Target, a bacterial pyrroline-5-carboxylate reductase catalytic N-terminal domain-containing protein: MRIGILGSGLMGGRLGKIYAQAGHEVVFSYARTQAKLDELAREAGNGARAGNPEEAVRDADVVLLAVHWTRVDDVLAQAGDLSGKVVLTCSLAMSADDSHLVIGHTSSGPEALTEKLPGAKVVAAYNTVPGEILFPVFERRSSDWQRPDLIYAGDDAQAKVTAAGLIRDSGFNPVDLGDLRTARYMEPFGLAVSVLAYGGKGGPELGYRFMRMHERA

Starting design, a 67-residue minibinder: SKMTENQKILAAIDKAQAAVQKAYREVKKAALDDPDDDEAEKMLEVLMKELRALWKAYQKVEREMRQ

Predicted structure:
């Protein structure tokens, strides 16, 4: 698939490289310097390119939104119309200083995005894992290890099938959390994971797996 | 005793992990504030390798205590 990256920081840069190495056509966009985008494209290989946000979304099958919440309006203004596009968002609705969620309880960042992006098919994913786990998980995708889980949510059935495929390509086991309204539970869960990742033993390479009590082995 | 020595080793590794993890959080804050800061990103990789090594050492001593 063609994947446009809106936001080429730690999360978008890592996911873009992963998707390129999984065989997708990736366009990196939205960094402070062109040199950063060019380097990401070279490191990703497999025909990955650098472009501006409008170029990244033009022919994209999936758009990854991977900017800090305070930059969402700016990058979307540069991207243009996203009607009909699958928009995979990992952007938590955090305050500028990352001290708290600015949307919560009865809504969420992904739900607010549907109001900003009429006609887009928004899927929330990757906002519940520290970015530091992404490469270790991807590197083990072909081994027989038990994959960590990754929850995702959205309102469009086909967009969710597409997102689940990308989650599986990245080495995770996709776990369908239901409709996009459940993103209001995902964001606090992601913060709980970050408390453990950045304050617990073993450092930030932390994932999760849901366990059924009576599973074999 | 050997048990007491292993408990002291675990405590030392735990203290080292806490110090490195604190440094990791400060460098990550700097890297997020300036995404073009290549030195901060390189430092994160160095600190991550240290965290992995300390975690492996911790788990090894912990397993030996259970033997």
């Amino acid at each position: 698939m063609r994947i446009g990256i809106l936001g080429s920081g730690l999360m978008g840069g890592r996911l873009g490289k992963i998707y390129a190495q999984a065989g997708h056509e990736v366009v990196f966009s939205y960094a402070r310097t062109q040199a950063k985008l060019d380097e990401l494209a070279r490191e990703a290989g497999n025909g990955a390119r650098a472009g501006n946000p409008e170029e990244a979304v033009r022919d994209a099958d999936v758009v990854l939104l991977a900017v800090h919440w305070t930059r969402v309006d700016d990058v979307l203004a540069q991207a243009g119309d996203l009607s009909g596009k699958v928009v995979l968002t990992c952007s938590l609705a955090m305050s500028a200083d990352d001290s708290h969620l600015v949307i919560g309880h009865t809504s969420s960042g992904p739900e607010a995005l549907t109001e900003k992006l009429p006609g887009a098919k928004v899927v929330a994913a990757y906002n519940t894992v520290p970015g530091e786990i992404l490469f270790p998980v991807f590197e083990r995708r072909s081994s027989d290890w038990q994959r960590p889980d990754l929850i995702y949510a959205g309102d469009d059935a086909q967009a969710k099938v597409t997102a689940a495929g990308l989650i599986r390509d990245s080495g995770f086991n996709p776990v369908d959390l239901g409709d996009l309204r459940t993103a209001r539970y995902m964001e606090p869960f992601g913060l709980a994971v970050s408390v453990l990742a950045y304050g617990g033993k073993g450092g930030p390479e932390l994932g999760y797996r849901f366990m059924r009590m009576h599973e074999r082995a | 005793s050997k048990m007491t020595e292993n408990q002291k080793i675990l405590a030392a590794i735990d203290k080292a992990q806490a110090a490195v993890q604190k440094a990791y959080r400060e460098v990550k804050k700097a890297a997020l504030d300036d995404p073009d800061d290549d030195e901060a990103e390189k430092m994160l990789e160095v600190l991550m390798k240290e965290l992995r090594a300390l975690w492996k050492a911790y788990q090894k001593v912990e397993r030996e205590m259970r033997q």

The site on the target included an exposed aromatic ring, Tyr198, and the glycine-rich stretch that follows it through Lys201, Pro204 and Glu205. It also took in Glu132, Leu10 and a charged patch around Arg32, Lys36 and Glu39. The binder met it with two helices and their connecting loop, and every mutation below was in the binder. All structures were modelled, and every verdict on binding came from scoring a predicted interface, with nothing measured.

## Step 1: positions 24 and 28

The first step combined p.Tyr24Leu and p.Lys28Asp in helix 1. Tyr24 had hydrogen-bonded to the target's Glu132 and packed against it and Pro204. Lys28 had formed a salt bridge with Glu132, while packing against and hydrogen-bonding to the target's Tyr198.

The variant scored far below the starting design, which remained the running best. It could not be placed reliably on the target. Removing two partners of Glu132 and bringing a negative charge near it was a plausible cause, though the blame could not be divided.

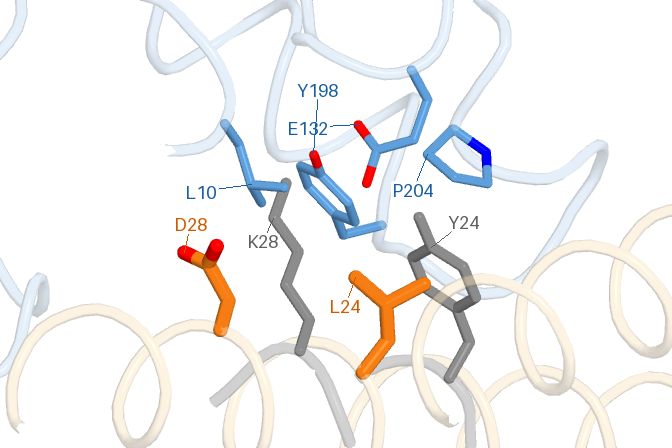
Binder mutations p.Tyr24Leu and p.Lys28Asp near target Leu10, Glu132, Tyr198 and Pro204, with old side chains gray, new ones orange and target residues blue. Here and below, any dashes link polar atoms that lie close in one sampled model; the text goes by what most predictions agree on, which may be fewer bonds.

## Step 2: positions 21 and 28

Next came p.Gln21Leu with p.Lys28Tyr. Gln21, in helix 1, had rested against the target's Gly199 and hydrogen-bonded to the Gly200 backbone, while Lys28 had linked target Glu132 and Tyr198.

Computed binding held level, and neither mutation was kept. Leu21 lay against the target's Tyr198 and Gly199, and Tyr28 against its Leu10 and Tyr198. The added nonpolar contact may have offset the lost polar bonds.

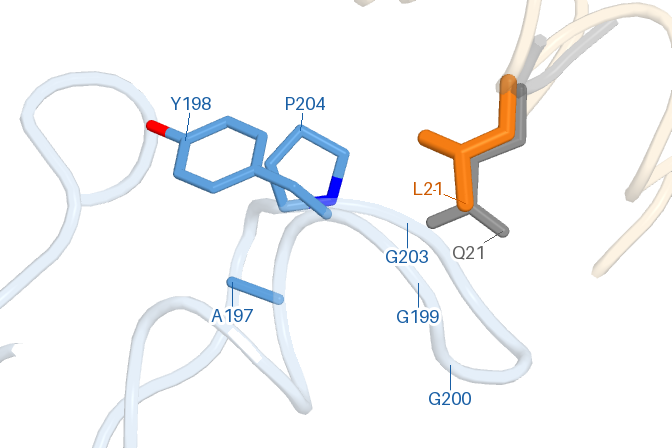
Binder p.Gln21Leu beside target Ala197 to Gly200, Gly203 and Pro204.

## Step 3: position 14

In helix 1, p.Asp14Trp replaced a residue that had only grazed the target's Lys201.

The variant scored alongside the running best and was set aside. The indole packed against target Gly200 and Lys201, but covering this probably exposed edge seemed to be worth little.

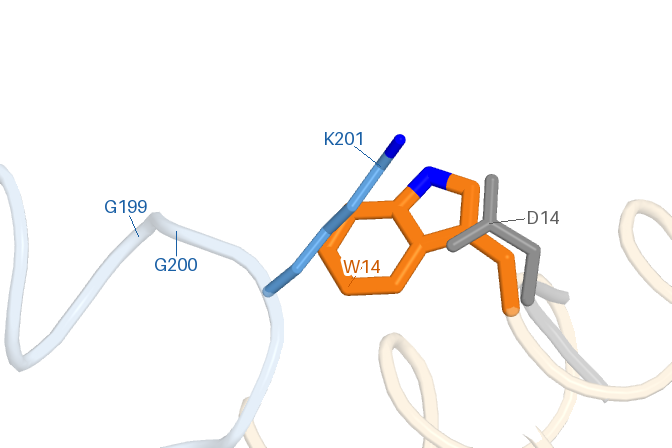
Binder p.Asp14Trp with target Gly199, Gly200 and Lys201.

## Step 4: position 21

With p.Gln21Glu, a carboxylate replaced the amide that had touched the target's Gly199 and bonded to its Gly200 backbone.

Computed binding went down, so Gln21 stayed. The model gave no dependable placement for the binder. Glutamate matches glutamine in size but cannot donate a side-chain hydrogen bond, and its charge was probably costly to bury against this stretch of backbone.

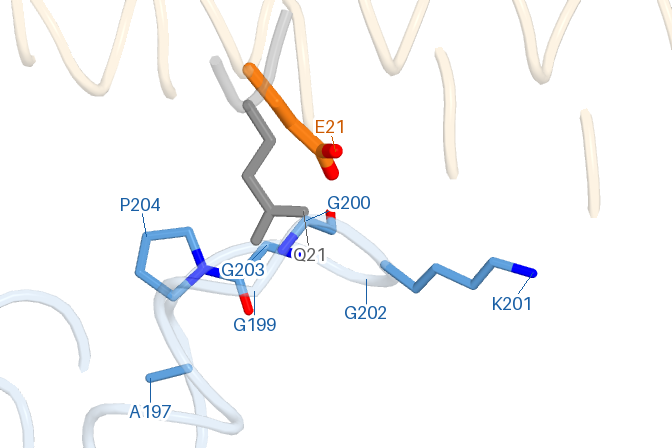
Binder p.Gln21Glu with target Ala197 and Gly199 to Pro204.

## Step 5: position 58

In helix 2, p.Tyr58Glu removed a ring that had lain against the target's Lys201.

This design scored below the running best and was dropped. Glu58 formed a salt bridge with that lysine, while the binder's Gln17 lost its hydrogen bond to the target's Gly202 backbone. An exposed ion pair competes with water, and it apparently could not replace the aromatic packing.

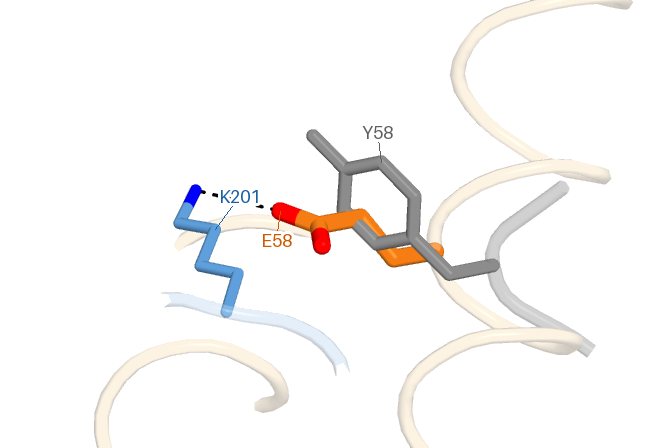
Binder p.Tyr58Glu next to target Lys201.

## Step 6: position 14

The mutation p.Asp14Glu lengthened the acid that had brushed the target's Lys201.

Computed binding was essentially unchanged, and Asp14 was retained. Glu14 packed against the lysine and formed a salt bridge with it. Elsewhere, binder Leu32 reached target Leu10, and binder Gln17 lost its bond to target Gly202. These shifts may have cancelled, or position 14 may simply have mattered little.

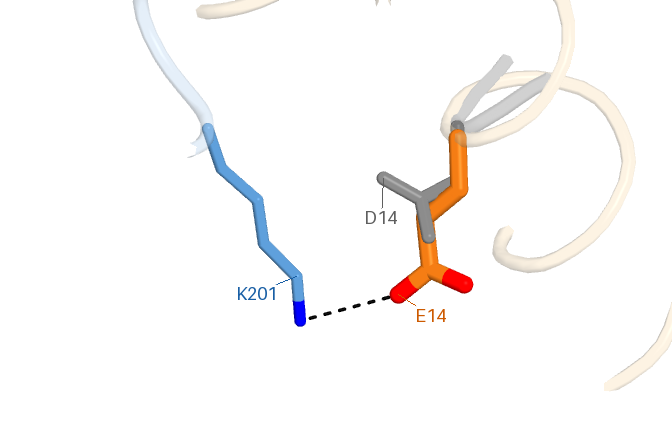
Binder p.Asp14Glu next to target Lys201.

## Step 7: positions 28 and 48

This step paired p.Lys28Leu with p.Met48Leu. Lys28 had engaged the target's Glu132 and Tyr198, and Met48, in helix 2, had packed against its Glu132, Pro204 and Glu205.

The pair scored above the starting design and became the running best. Leu28 kept the packing on Tyr198 without the polar bonds, Leu48 kept methionine's partners, and binder Leu44 now met target Leu10. Leucine is cheaper to bury than lysine and less flexible than either old residue, which may have helped, but neither mutation was tested alone. The lysine's salt bridge was evidently dispensable in this combination.

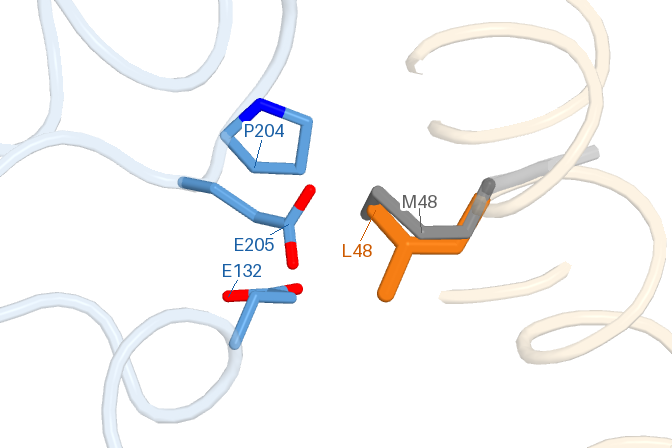
Binder p.Met48Leu with target Glu132, Pro204 and Glu205.

## Step 8: position 21

On the double-leucine design, p.Gln21Met removed the side chain that had hydrogen-bonded to the target's Gly200 backbone.

Computed binding went up, and Met21 was carried forward. It packed against the target's Tyr198, and binder Asp36 gained a hydrogen bond to target Thr33. A flexible nonpolar chain probably suited the edge of the ring better than an amide. Leucine had also reached that ring in step 2 without a gain, but in a different background and with a second mutation.

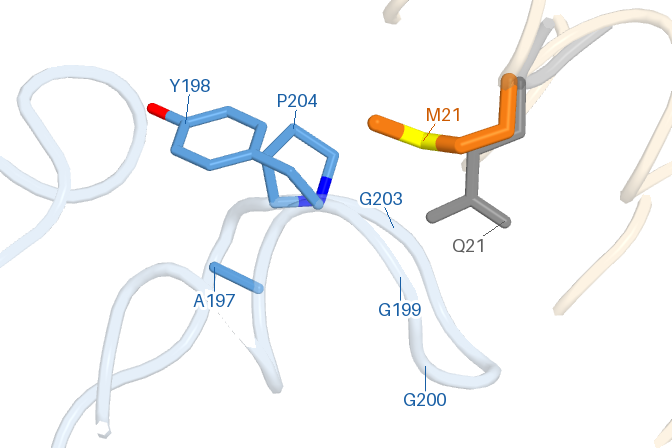
Binder p.Gln21Met with target Ala197 to Gly200, Gly203 and Pro204.

## Step 9: position 24

The mutation p.Tyr24Ile took out a ring that had hydrogen-bonded to the target's Glu132 and packed against Glu132, Tyr198 and Pro204.

The result scored below the running best, and Tyr24 stayed. Of those partners, Ile24 reached only Pro204, and binder Arg25 no longer packed against target Tyr198. Binder Asp36 traded its bonds to target Thr33 for contacts with Ser8 and Ala31, while binder Leu32 met target Asp98. Isoleucine, shorter and without a hydroxyl, probably could not span the site as tyrosine had.

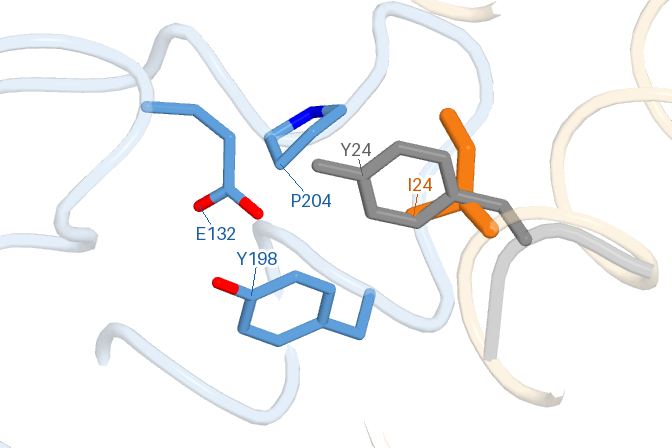
Binder p.Tyr24Ile among target Glu132, Tyr198 and Pro204.

## Step 10: position 25

In helix 1, p.Arg25Val shortened a side chain that had packed against the target's Tyr198 and hydrogen-bonded to its backbone.

Computed binding neither rose nor fell appreciably, and the mutation was left out. Val25 made only glancing contact with the tyrosine, suggesting that arginine's interactions had contributed little.

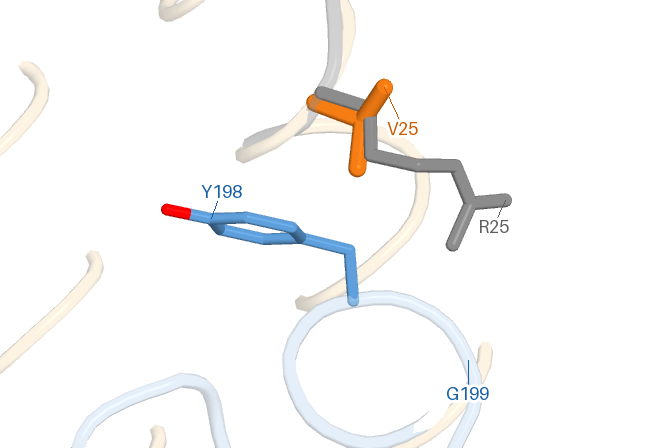
Binder p.Arg25Val near target Tyr198 and Gly199.

## Step 11: position 32

Late in helix 1, p.Leu32Lys changed a residue in marginal contact with the target's Leu10 and Asp98.

It scored on a par with the running best and was not adopted. Lys32 only skimmed Asp98, forming no salt bridge, and binder Arg25 lost its packing on target Tyr198. The position was probably too peripheral for its charge to count.

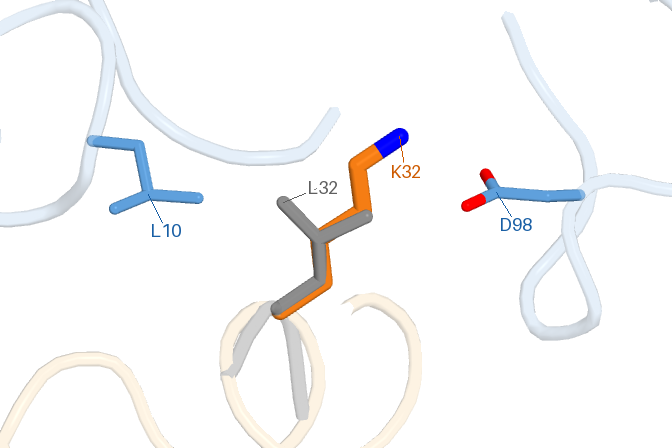
Binder p.Leu32Lys near target Leu10 and Asp98.

## Step 12: position 39

The mutation p.Glu39Ala trimmed a residue in the binder's helix 2 that had no lasting contact with the target.

Computed binding stayed where it was, as did the running best. Alanine made no persistent contact either, consistent with a position outside the interface.

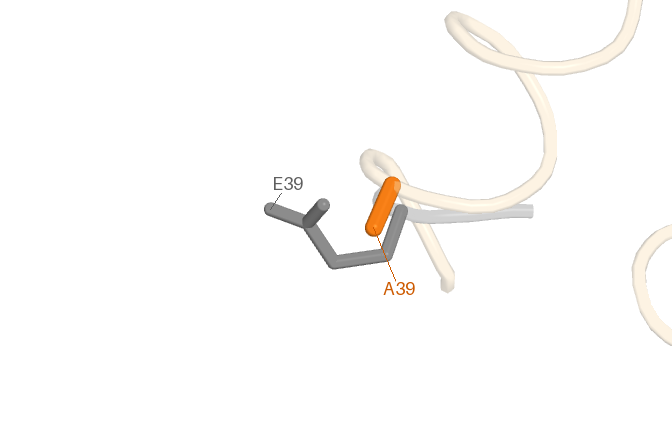
Binder p.Glu39Ala, with no target residue close enough to be drawn.

## Step 13: position 38

At the start of helix 2, p.Asp38Thr neutralised an acid that had formed a salt bridge with the target's Lys36 but also sat near the target's Glu39.

This variant scored above the running best and replaced it. Thr38 packed against Lys36, while binder Arg25 stopped packing against target Tyr198. Relief from the repulsion with Glu39 probably outweighed the lost salt bridge.

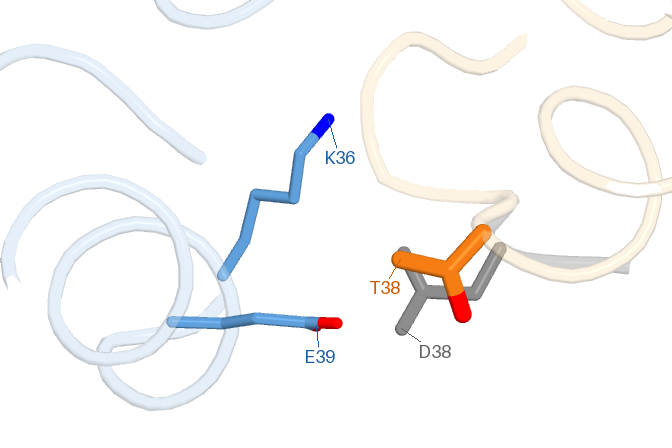
Binder p.Asp38Thr beside target Lys36 and Glu39.

## Step 14: positions 36 and 38

Here p.Asp36Ser accompanied p.Thr38Asp. The binder's loop residue Asp36 had hydrogen-bonded to the backbone of target Arg32 and Thr33 and to the Thr33 side chain, and had packed against target Arg32 and Lys36. Thr38 had rested on the same lysine.

Computed binding went down sharply, and both mutations were discarded. Ser36 made only faint contact with Arg32 and Thr33, and Asp38 again faced the target's Glu39. Binder Pro35 lost its backbone bond to target Lys36, and binder Leu44 left target Leu10. The drop was larger than the gain in step 13, which suggested that Asp36 had anchored the loop, although serine was never tested alone.

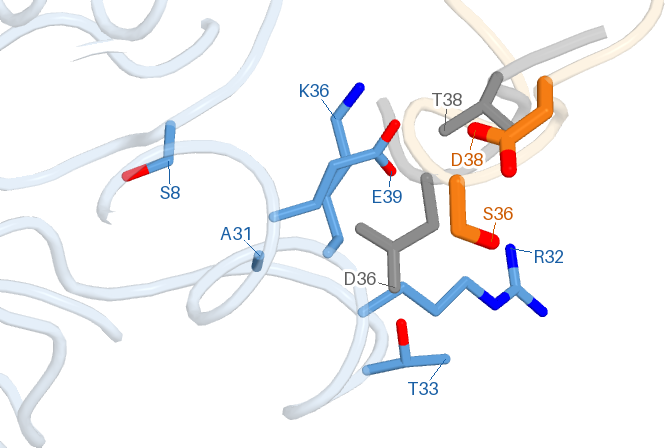
Binder p.Asp36Ser and p.Thr38Asp with target Ser8, Ala31, Arg32, Thr33, Lys36 and Glu39.

## Step 15: position 35

In the loop, p.Pro35Asp replaced a residue whose backbone had hydrogen-bonded to the target's Lys36.

The design scored level with the running best, so proline remained. Asp35 preserved that bond and added contact with target Ser8 and Gly9. The useful interaction here seemed to belong to the main chain.

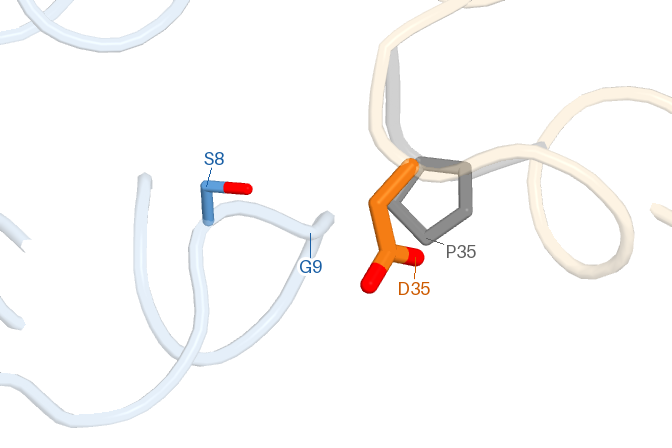
Binder p.Pro35Asp near target Ser8 and Gly9.

## Step 16: positions 7 and 35

This step joined p.Gln7Glu to p.Pro35Asp. Gln7, early in helix 1, had no regular partner on the target, and Pro35 had its backbone bond to target Lys36.

Again computed binding showed no real change, and neither was kept. Asp35 repeated its contacts from step 15, and Glu7 stayed clear of the target, probably too distant for its charge to matter.

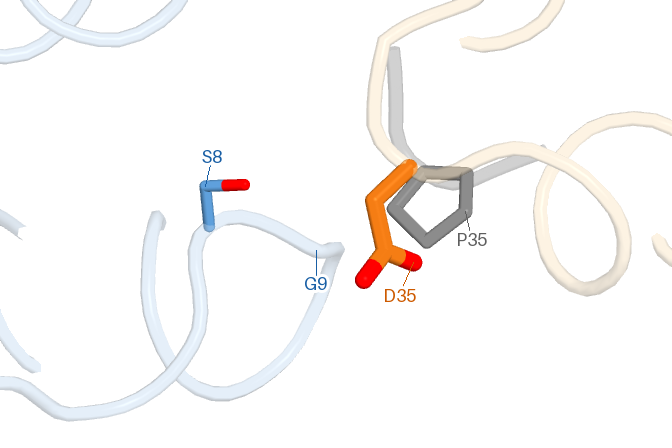
Binder p.Pro35Asp, from the variant also carrying p.Gln7Glu, near target Ser8 and Gly9.

## Step 17: position 28

With p.Leu28Glu, an acid replaced the leucine that had packed against the target's Tyr198.

The variant scored far below the running best and was rejected. Glu28 lost that packing and sat close to the target's Glu132, and a new salt bridge from binder Glu45 to target Arg14 did not compensate. Charge repulsion was a likely cause, consistent with step 1 and with the tolerance of lysine, tyrosine and leucine here.

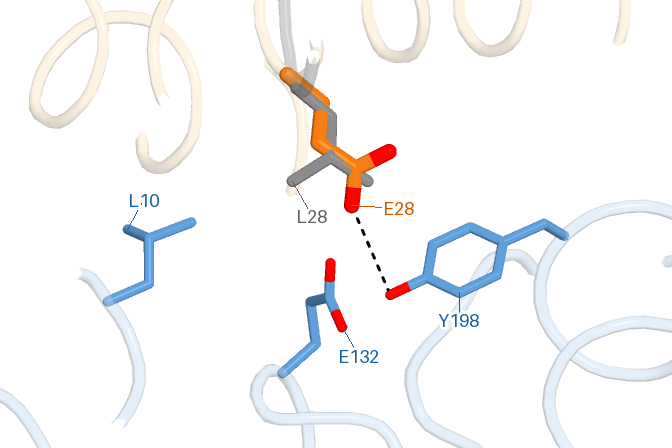
Binder p.Leu28Glu with target Leu10, Glu132 and Tyr198.

## What the predictions favored

The best design came from step 13 and carried p.Gln21Met, p.Lys28Leu, p.Asp38Thr and p.Met48Leu. It scored far above the start, with a confidently predicted interface.

Final design: SKMTENQKILAAIDKAQAAVMKAYREVLKAALDDPDDTEAEKMLEVLLKELRALWKAYQKVEREMRQ

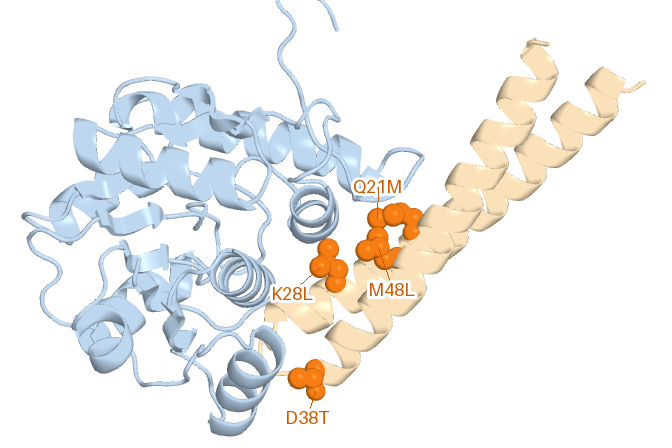
The final complex, with the target pale blue, the binder pale orange and side chains that differ from the start as orange spheres.

The predictions favored nonpolar side chains against the target's Tyr198, namely methionine at binder position 21 and leucine at 28. They preferred tyrosine at 24, reaching target Glu132 and Pro204, and an aromatic ring at 58 against target Lys201. Leu48 also covered Pro204, though its own contribution was never isolated. Around the loop, they favored aspartate at 36 bonding to target Arg32 and Thr33, with neutral threonine at 38 near target Lys36 and Glu39.

Binder Glu41 and Leu44 on target Leu10, Arg52 on Glu205, and Trp55 on Lys201 and Gly202 completed the main modelled contacts but were never varied. Binder positions 7, 14, 25, 32, 35 and 39 tolerated the substitutions tried.

The predictions disfavored acids at binder positions 21, 28, 38 and 58, above all at 28 beside the target's Glu132, and smaller aliphatic side chains at 24. A salt bridge alone was a poor guide: computed binding went up when side chains packed against the target and kept clear of like charges.